Scientist: The target is the Marfavirus chaperone for tail fiber formation: MSQDIINALKVRVFDLSEVVQASQDRIKELEAVLGELVQILPVKAKEDGSYELAAIVEAAKSVVLAGDAEDEAEAEAEVEG

The starting nanobody, numbered sequentially along its chain, is: EVQLLESGGGLVQPGGSLRLSCAASGRTDGILSMAWFRQAPGKERELVSEISSRGTTTYADSVKGRFTISRDNSKNTLYLQMNSLKPEDTAVYYCNAINSESNELRTYWGQGTLVTVSS

Co-folded model of the target and the binder:
Amino acid sequence: MSQDIINALKVRVFDLSEVVQASQDRIKELEAVLGELVQILPVKAKEDGSYELAAIVEAAKSVVLAGDAEDEAEAEAEVEG
Amino acid sequence: EVQLLESGGGLVQPGGSLRLSCAASGRTDGILSMAWFRQAPGKERELVSEISSRGTTTYADSVKGRFTISRDNSKNTLYLQMNSLKPEDTAVYYCNAINSESNELRTYWGQGTLVTVSS
Repeated sequence: MSQDIINALKVRVFDLSEVVQASQDRIKELEAVLGELVQILPVKAKEDGSYELAAIVEAAKSVVLAGDAEDEAEAEAEVEG
Repeated sequence: EVQLLESGGGLVQPGGSLRLSCAASGRTDGILSMAWFRQAPGKERELVSEISSRGTTTYADSVKGRFTISRDNSKNTLYLQMNSLKPEDTAVYYCNAINSESNELRTYWGQGTLVTVSS
């Protein structure tokens, strides 16, 4: 294999490696955010221990709705007490 | 793929302190976030504190100022320093880790360690 062919292959491998690395870095950033969210939100894991992304959104919605109900309960308790 | 083993639970008087440890083993290089949860009798399991891989922390309002979460990356060990303990802190404390595996988030739990705060 000539040195010109070897050099061309090295450039292509480098270019592809950079694309893969950039994508993997972005995935790591997104996963770190999601990992924090599934611990602080009431997200339910599937039976195999994995998470569906939609469940994270549903957990966030439930927290918002529970906050509204909690505010109403506190207002009622203060009036009665 | 990740195993978690808690220790440090026990019986303590109100106002006392305990330090919980959670040793992580296995494929720990993908751990994104670790946390302590607790479950008192008759209650749902609740988040106590969380620490991210970047070191940012979250605390439940009921433990702020009394509990401190920390992580020793060289030992793959999570800690919870519990000070000014109250009877309402009585619960089984669970270590939790969220791991990245093949672009999926997976949760792992320890078996739990009992903390009893009583006179």

Colleague: All structures and binding changes here are computed, and none is confirmed by measurement.

Scientist: The first candidate puts lysine, valine and threonine in place of the binder's Thr58, Ile98 and Leu105. Does it or the start bind more tightly?

Colleague: The start, by prediction. In CDR3, Ile98 rests against the target's Gly35, Val38, Gln39 and Tyr51, and Leu105 against Glu31, Leu34 and Tyr51. Smaller side chains may underfill this patch, though the candidate's placement is uncertain.

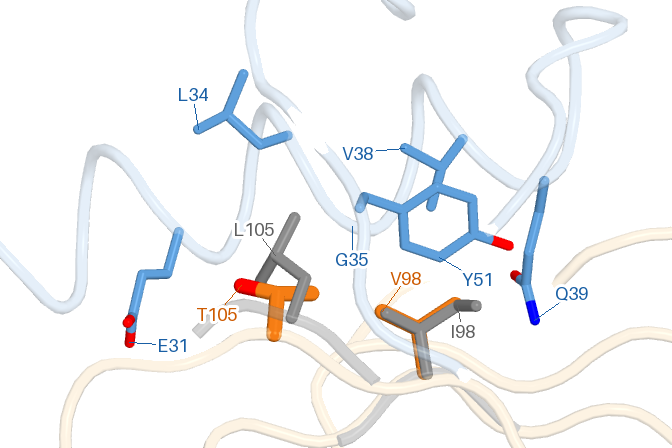
Val98 and Thr105 overlaid on the earlier pose near target Leu34, Val38 and Tyr51, with old side chains gray, new ones orange and target residues blue. These views use one predicted model apiece and draw its polar contacts as dashes; the text counts only contacts that most of the models share.

Scientist: What about alanine, aspartate and isoleucine in place of Ser33, Ser53 and Arg54?

Colleague: They are expected to diminish binding. No reliable pose emerges, but alanine lacks the hydroxyl of Ser33, a CDR1 residue that hydrogen-bonds to the target's Gln39. The other two had no lasting contact.

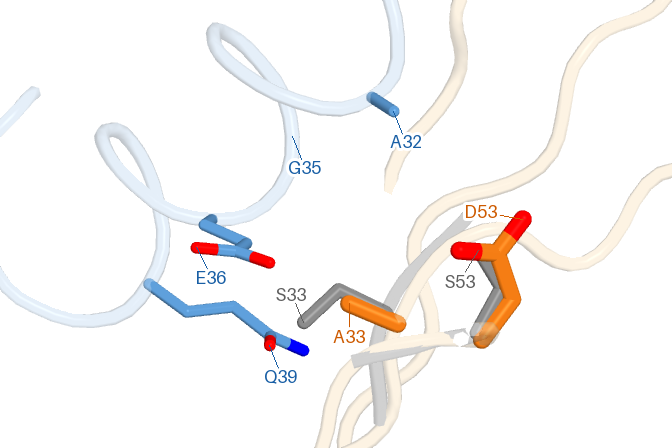
Ala33 and Asp53 overlaid on the earlier pose near target Ala32 and Gln39.

Scientist: Are arginine, glycine and glutamine in place of Leu32, Asn103 and Glu104 a downgrade?

Colleague: No, a predicted upgrade, and we keep them. Leu32 lay against the target's Glu31 and Ala32, while arginine lies along Lys28 and forms a salt bridge with Glu31. That charge pairing plausibly helps, though the other swaps, at marginal contacts, may contribute.

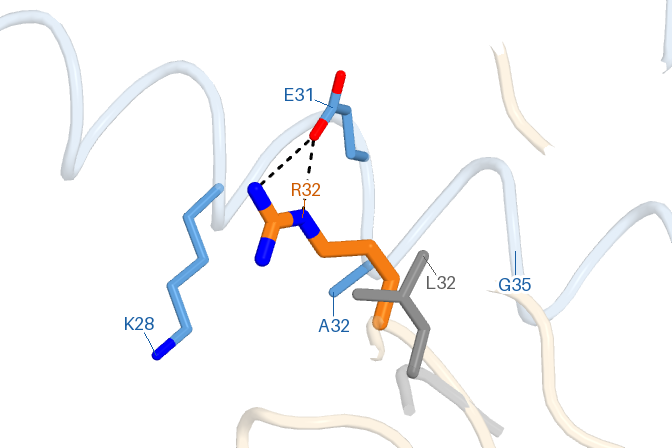
Arginine replacing Leu32 beside target Lys28 and Glu31.

Scientist: With leucine in place of Asn99, which binds better, the candidate or the best design so far?

Colleague: The candidate, as modelled, so it carries forward. Neither CDR3 residue touches the target steadily, so contacts don't explain the gain.

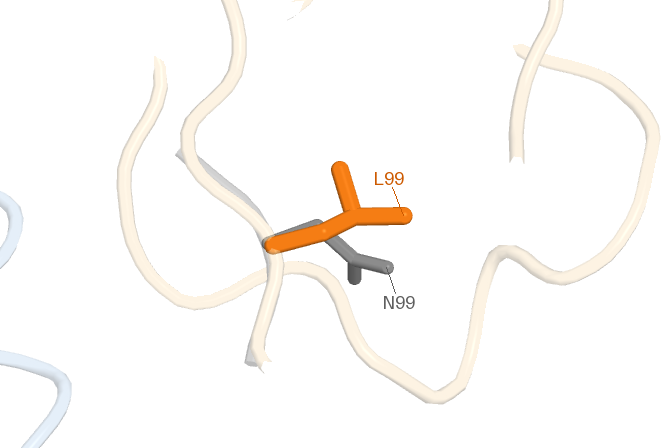
Leucine replacing Asn99, with the old binder overlaid on the new pose and no target residue near enough to draw.

Scientist: What should valine, aspartate and isoleucine in place of Ile31, Ser53 and Arg54 do?

Colleague: Enhance predicted binding, and they stay. In CDR2, position 54 trades a salt bridge with the target's Glu29 for packing against Glu29 and Ala32, which may suit a nonpolar side chain. Position 53 still only grazes the target, and 31 stays clear. The earlier loss with Asp53 and Ile54 may therefore reflect Ala33, although the background differed.

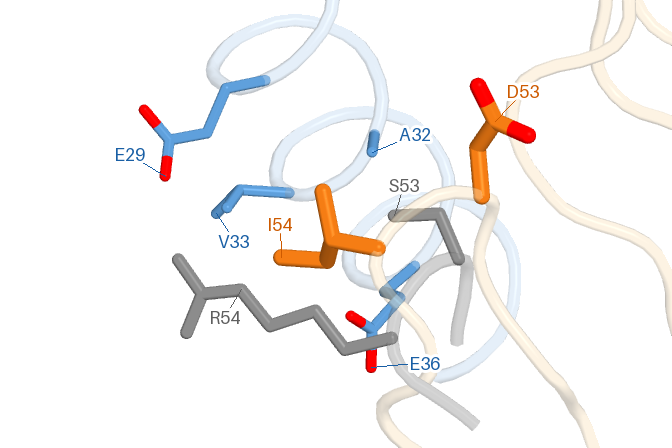
Ile54 and Asp53 near target Glu29 and Ala32.

Scientist: Would lysine, arginine and glycine in place of Thr56, Asn96 and Ile98 be a step down?

Colleague: Yes, a large predicted one, with no dependable pose. Thr56 and Asn96 hydrogen-bonded to the target's Glu36 and Gln39 respectively, and glycine removes Ile98's packing side chain. Any of these could matter.

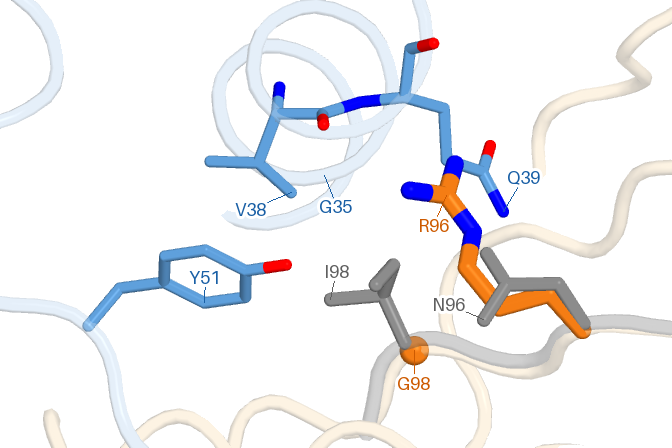
Gly98 and Arg96 overlaid on the earlier pose near target Val38 and Gln39.

Scientist: How does tyrosine in place of Thr56 compare with the best design so far?

Colleague: It is predicted to bind less tightly. The ring leans on the target's Glu36 but loses threonine's hydrogen bond, suggesting that a well-placed hydroxyl matters more than bulk.

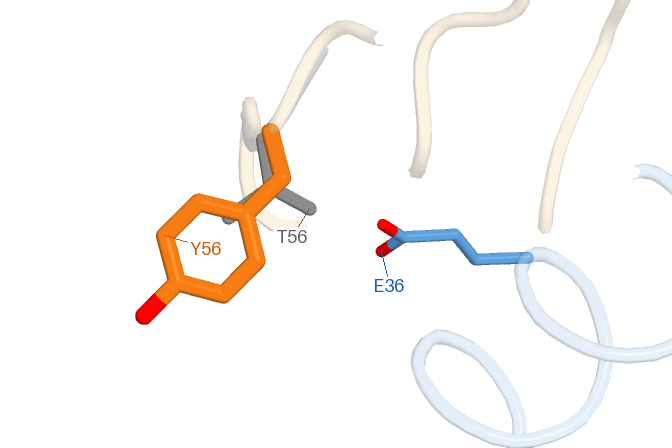
Tyrosine replacing Thr56 beside target Glu36.

Scientist: And the effect of glycine in place of Glu50?

Colleague: Binding is expected to improve, and we keep it. Glu50, in CDR2, pressed against the target's Glu36, Gln39 and Ile40, putting like charges close together. Glycine gives up that packing but probably relieves repulsion, and the binder's Thr58 now hydrogen-bonds to Glu36.

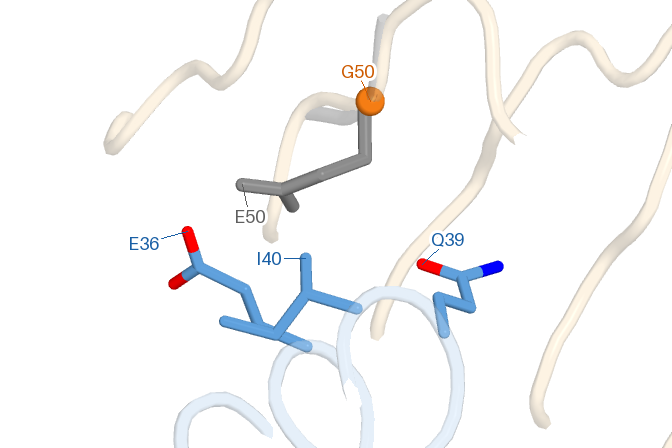
Glycine replacing Glu50 near target Glu36, Gln39 and Ile40.

Scientist: Do isoleucine, serine and leucine in place of Thr57, Thr58 and Ile98 set us back?

Colleague: Yes, sharply in the prediction, and the pose is uncertain. Thr57 hardly made contact, but Thr58 also packed against the target's Ile40, perhaps through the methyl that serine lacks. Leucine branches differently from Ile98 and may fit poorly.

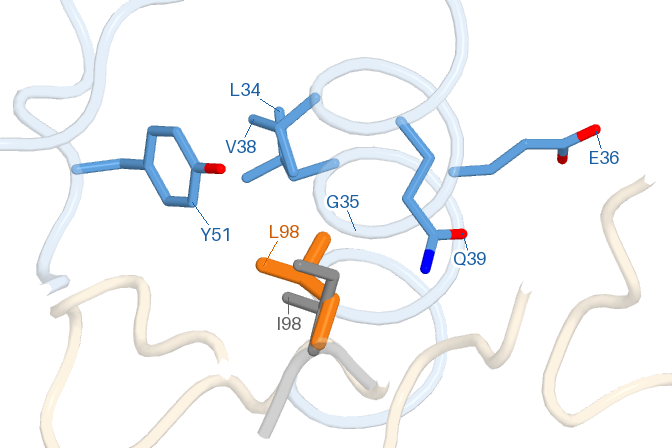
Leu98 overlaid on the earlier pose near target Gly35, Val38 and Gln39.

Scientist: With tyrosines in place of Ala35 and Ile98, and asparagine in place of Arg106, which design wins?

Colleague: The best design so far, by a wide computed margin. The candidate cannot be placed reliably. Rings may crowd the target's Gln39, which Ala35 and Ile98 both touched, and asparagine cannot reproduce Arg106's salt bridge to the target's Asp48.

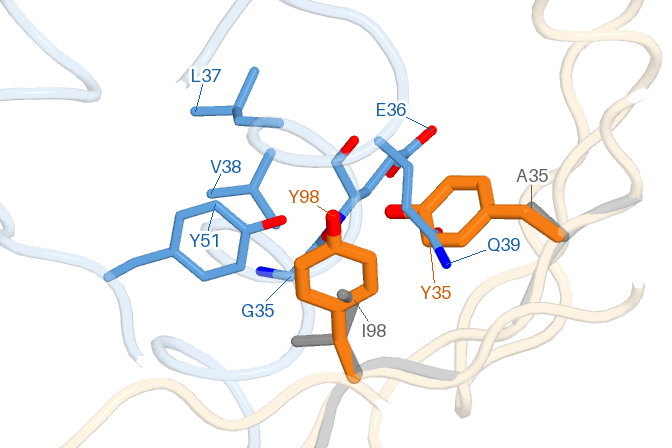
Tyr98 and Tyr35 overlaid on the earlier pose near target Val38 and Gln39.

Scientist: What do you expect from valines in place of Ile54 and Ile98, and isoleucine in place of Thr107?

Colleague: Much weaker predicted binding, without a trustworthy pose. Both valines shorten packing side chains. Thr107 sat against the target's Gly49 and Tyr51, with a backbone hydrogen bond to Gly49 that a larger side chain might disturb.

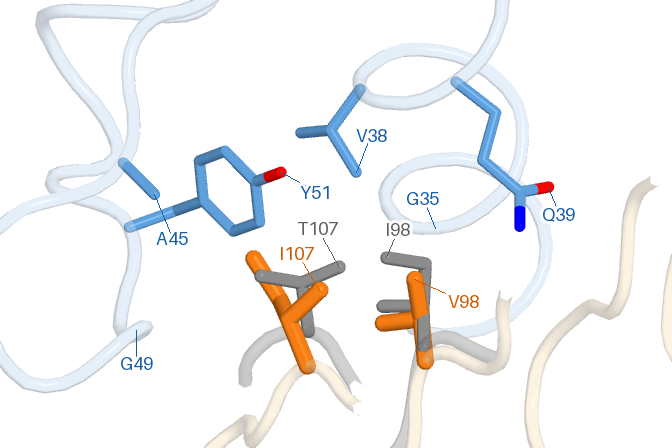
Val98 and Ile107 overlaid on the earlier pose near target Val38, Gly49 and Tyr51.

Scientist: Is threonine in place of Met34 a downgrade?

Colleague: No, essentially a lateral move in the prediction, and Met34 stays. Either CDR1 residue only brushes the target's Gln39.

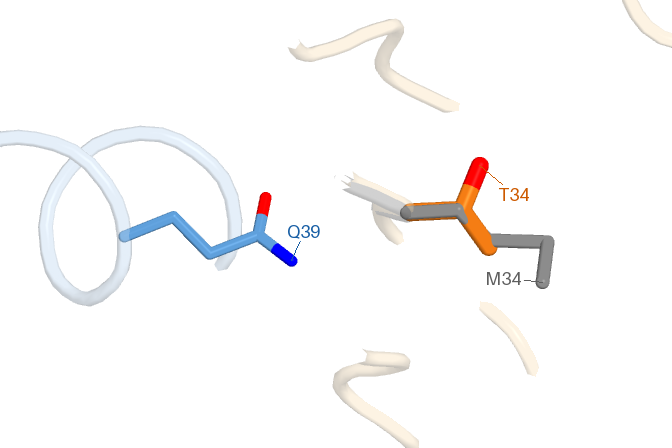
Threonine replacing Met34 near target Gln39.

Scientist: Suppose leucine, serine and arginine return in place of Arg32, Asp53 and Ile54. Which binds more tightly?

Colleague: The best design so far is predicted to. Leu32 gives up the salt bridge to the target's Glu31. Arg54 pairs with Glu36 instead of packing on Glu29 and Ala32, while the binder's Thr56 and Thr58 lose their hydrogen bonds to Glu36. The new bridge may come at their expense.

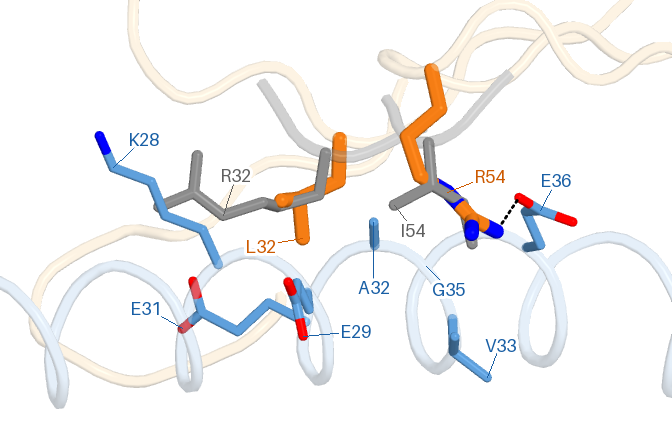
Leu32 and Arg54 near target Glu29, Glu31 and Glu36.

Scientist: What is the effect of isoleucine, glycine and tyrosine in place of Arg32, Ser52 and Ser100?

Colleague: Binding is expected to fall steeply. The target's Glu31 loses Arg32's salt bridge and Ser100's hydrogen bond, receiving only packing, which probably serves a carboxylate poorly. Position 52 remains marginal, but the binder's Thr58 also lets go of Glu36 and Ile40.

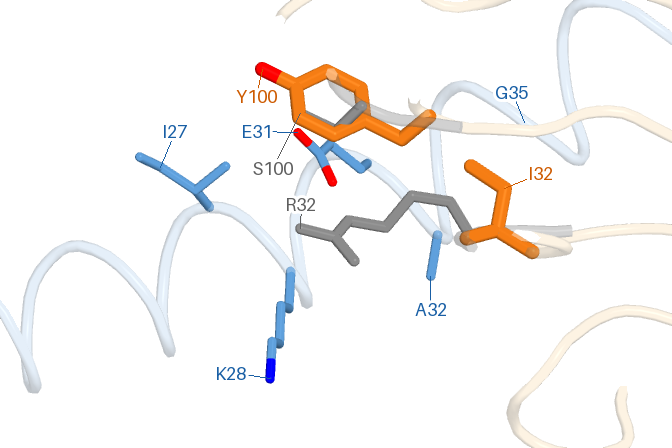
Ile32 and Tyr100 beside target Glu31 and Gly35.

Scientist: Should glutamate in place of Asn96 count as a downgrade?

Colleague: Yes, a large predicted one. It still hydrogen-bonds to the target's Gln39 and even adds packing, so contacts don't explain it. Partly burying a charge could be the cost.

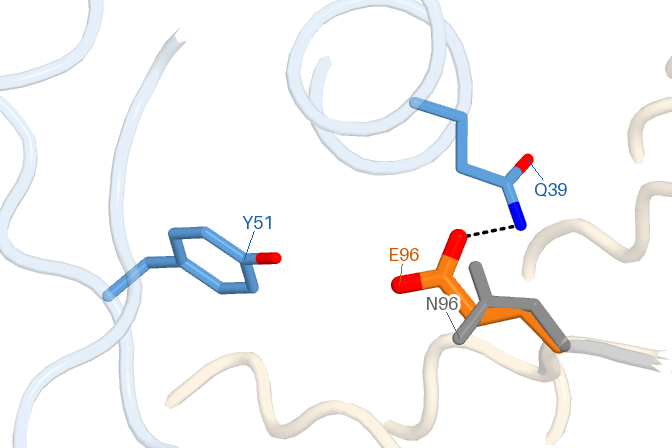
Glutamate replacing Asn96 near target Gln39 and Tyr51.

Scientist: How does histidine in place of Ser100 compare?

Colleague: Its modelled binding is far weaker, with no credible pose. Serine hydrogen-bonded to the target's Glu31, and this spot may have little room for a ring, as the tyrosine candidate also suggests.

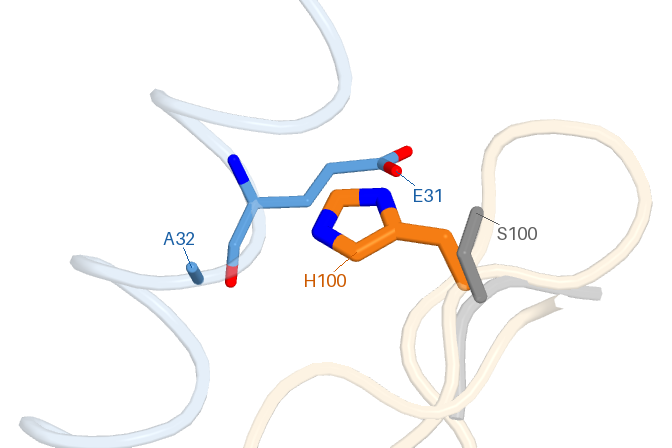
His100 overlaid on the earlier pose near target Glu31 and Ala32.

Scientist: What about tyrosine, aspartate and isoleucine in place of Arg32, Thr56 and Asn96?

Colleague: They are expected to diminish binding greatly. The pose is uncertain, but tyrosine lacks the charge that paired with the target's Glu31, aspartate could repel Glu36, and isoleucine's side chain cannot hydrogen-bond to Gln39.

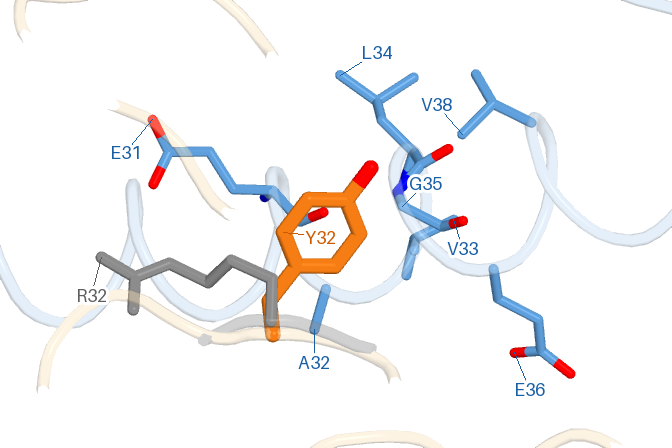
Tyr32 overlaid on the earlier pose near target Glu31 and Ala32.

Scientist: Which design comes out best overall?

Colleague: The one carrying Val31, Arg32, Gly50, Asp53, Ile54, Leu99, Gly103 and Gln104. It is predicted to bind far better than the start, with moderate confidence in its interface: EVQLLESGGGLVQPGGSLRLSCAASGRTDGVRSMAWFRQAPGKERELVSGISDIGTTTYADSVKGRFTISRDNSKNTLYLQMNSLKPEDTAVYYCNAILSESGQLRTYWGQGTLVTVSS

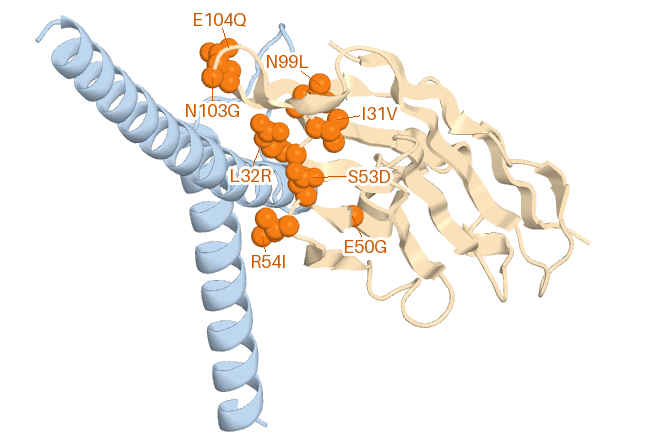
The final complex, with the target pale blue, the binder pale orange and changed side chains as orange spheres.

Scientist: So what does this target want from a binder?

Colleague: The predictions favor polar partners along its helix: the binder's Arg32 and small Ser100 for Glu31, Thr56 and Thr58 for Glu36, and Ser33 and neutral Asn96 for Gln39. They also favor nonpolar packing from the binder's Ile54, Ile98 and Leu105, with Arg106 and Thr107 holding the target's loop around Asp48 and Gly49. Every candidate that changed Ile98 fared worse, though always alongside other swaps.

The predicted liabilities are glutamate at binder position 50, next to the target's Glu36, glutamate at 96, and rings at 56 or 100, where small hydroxyl side chains supply hydrogen bonds.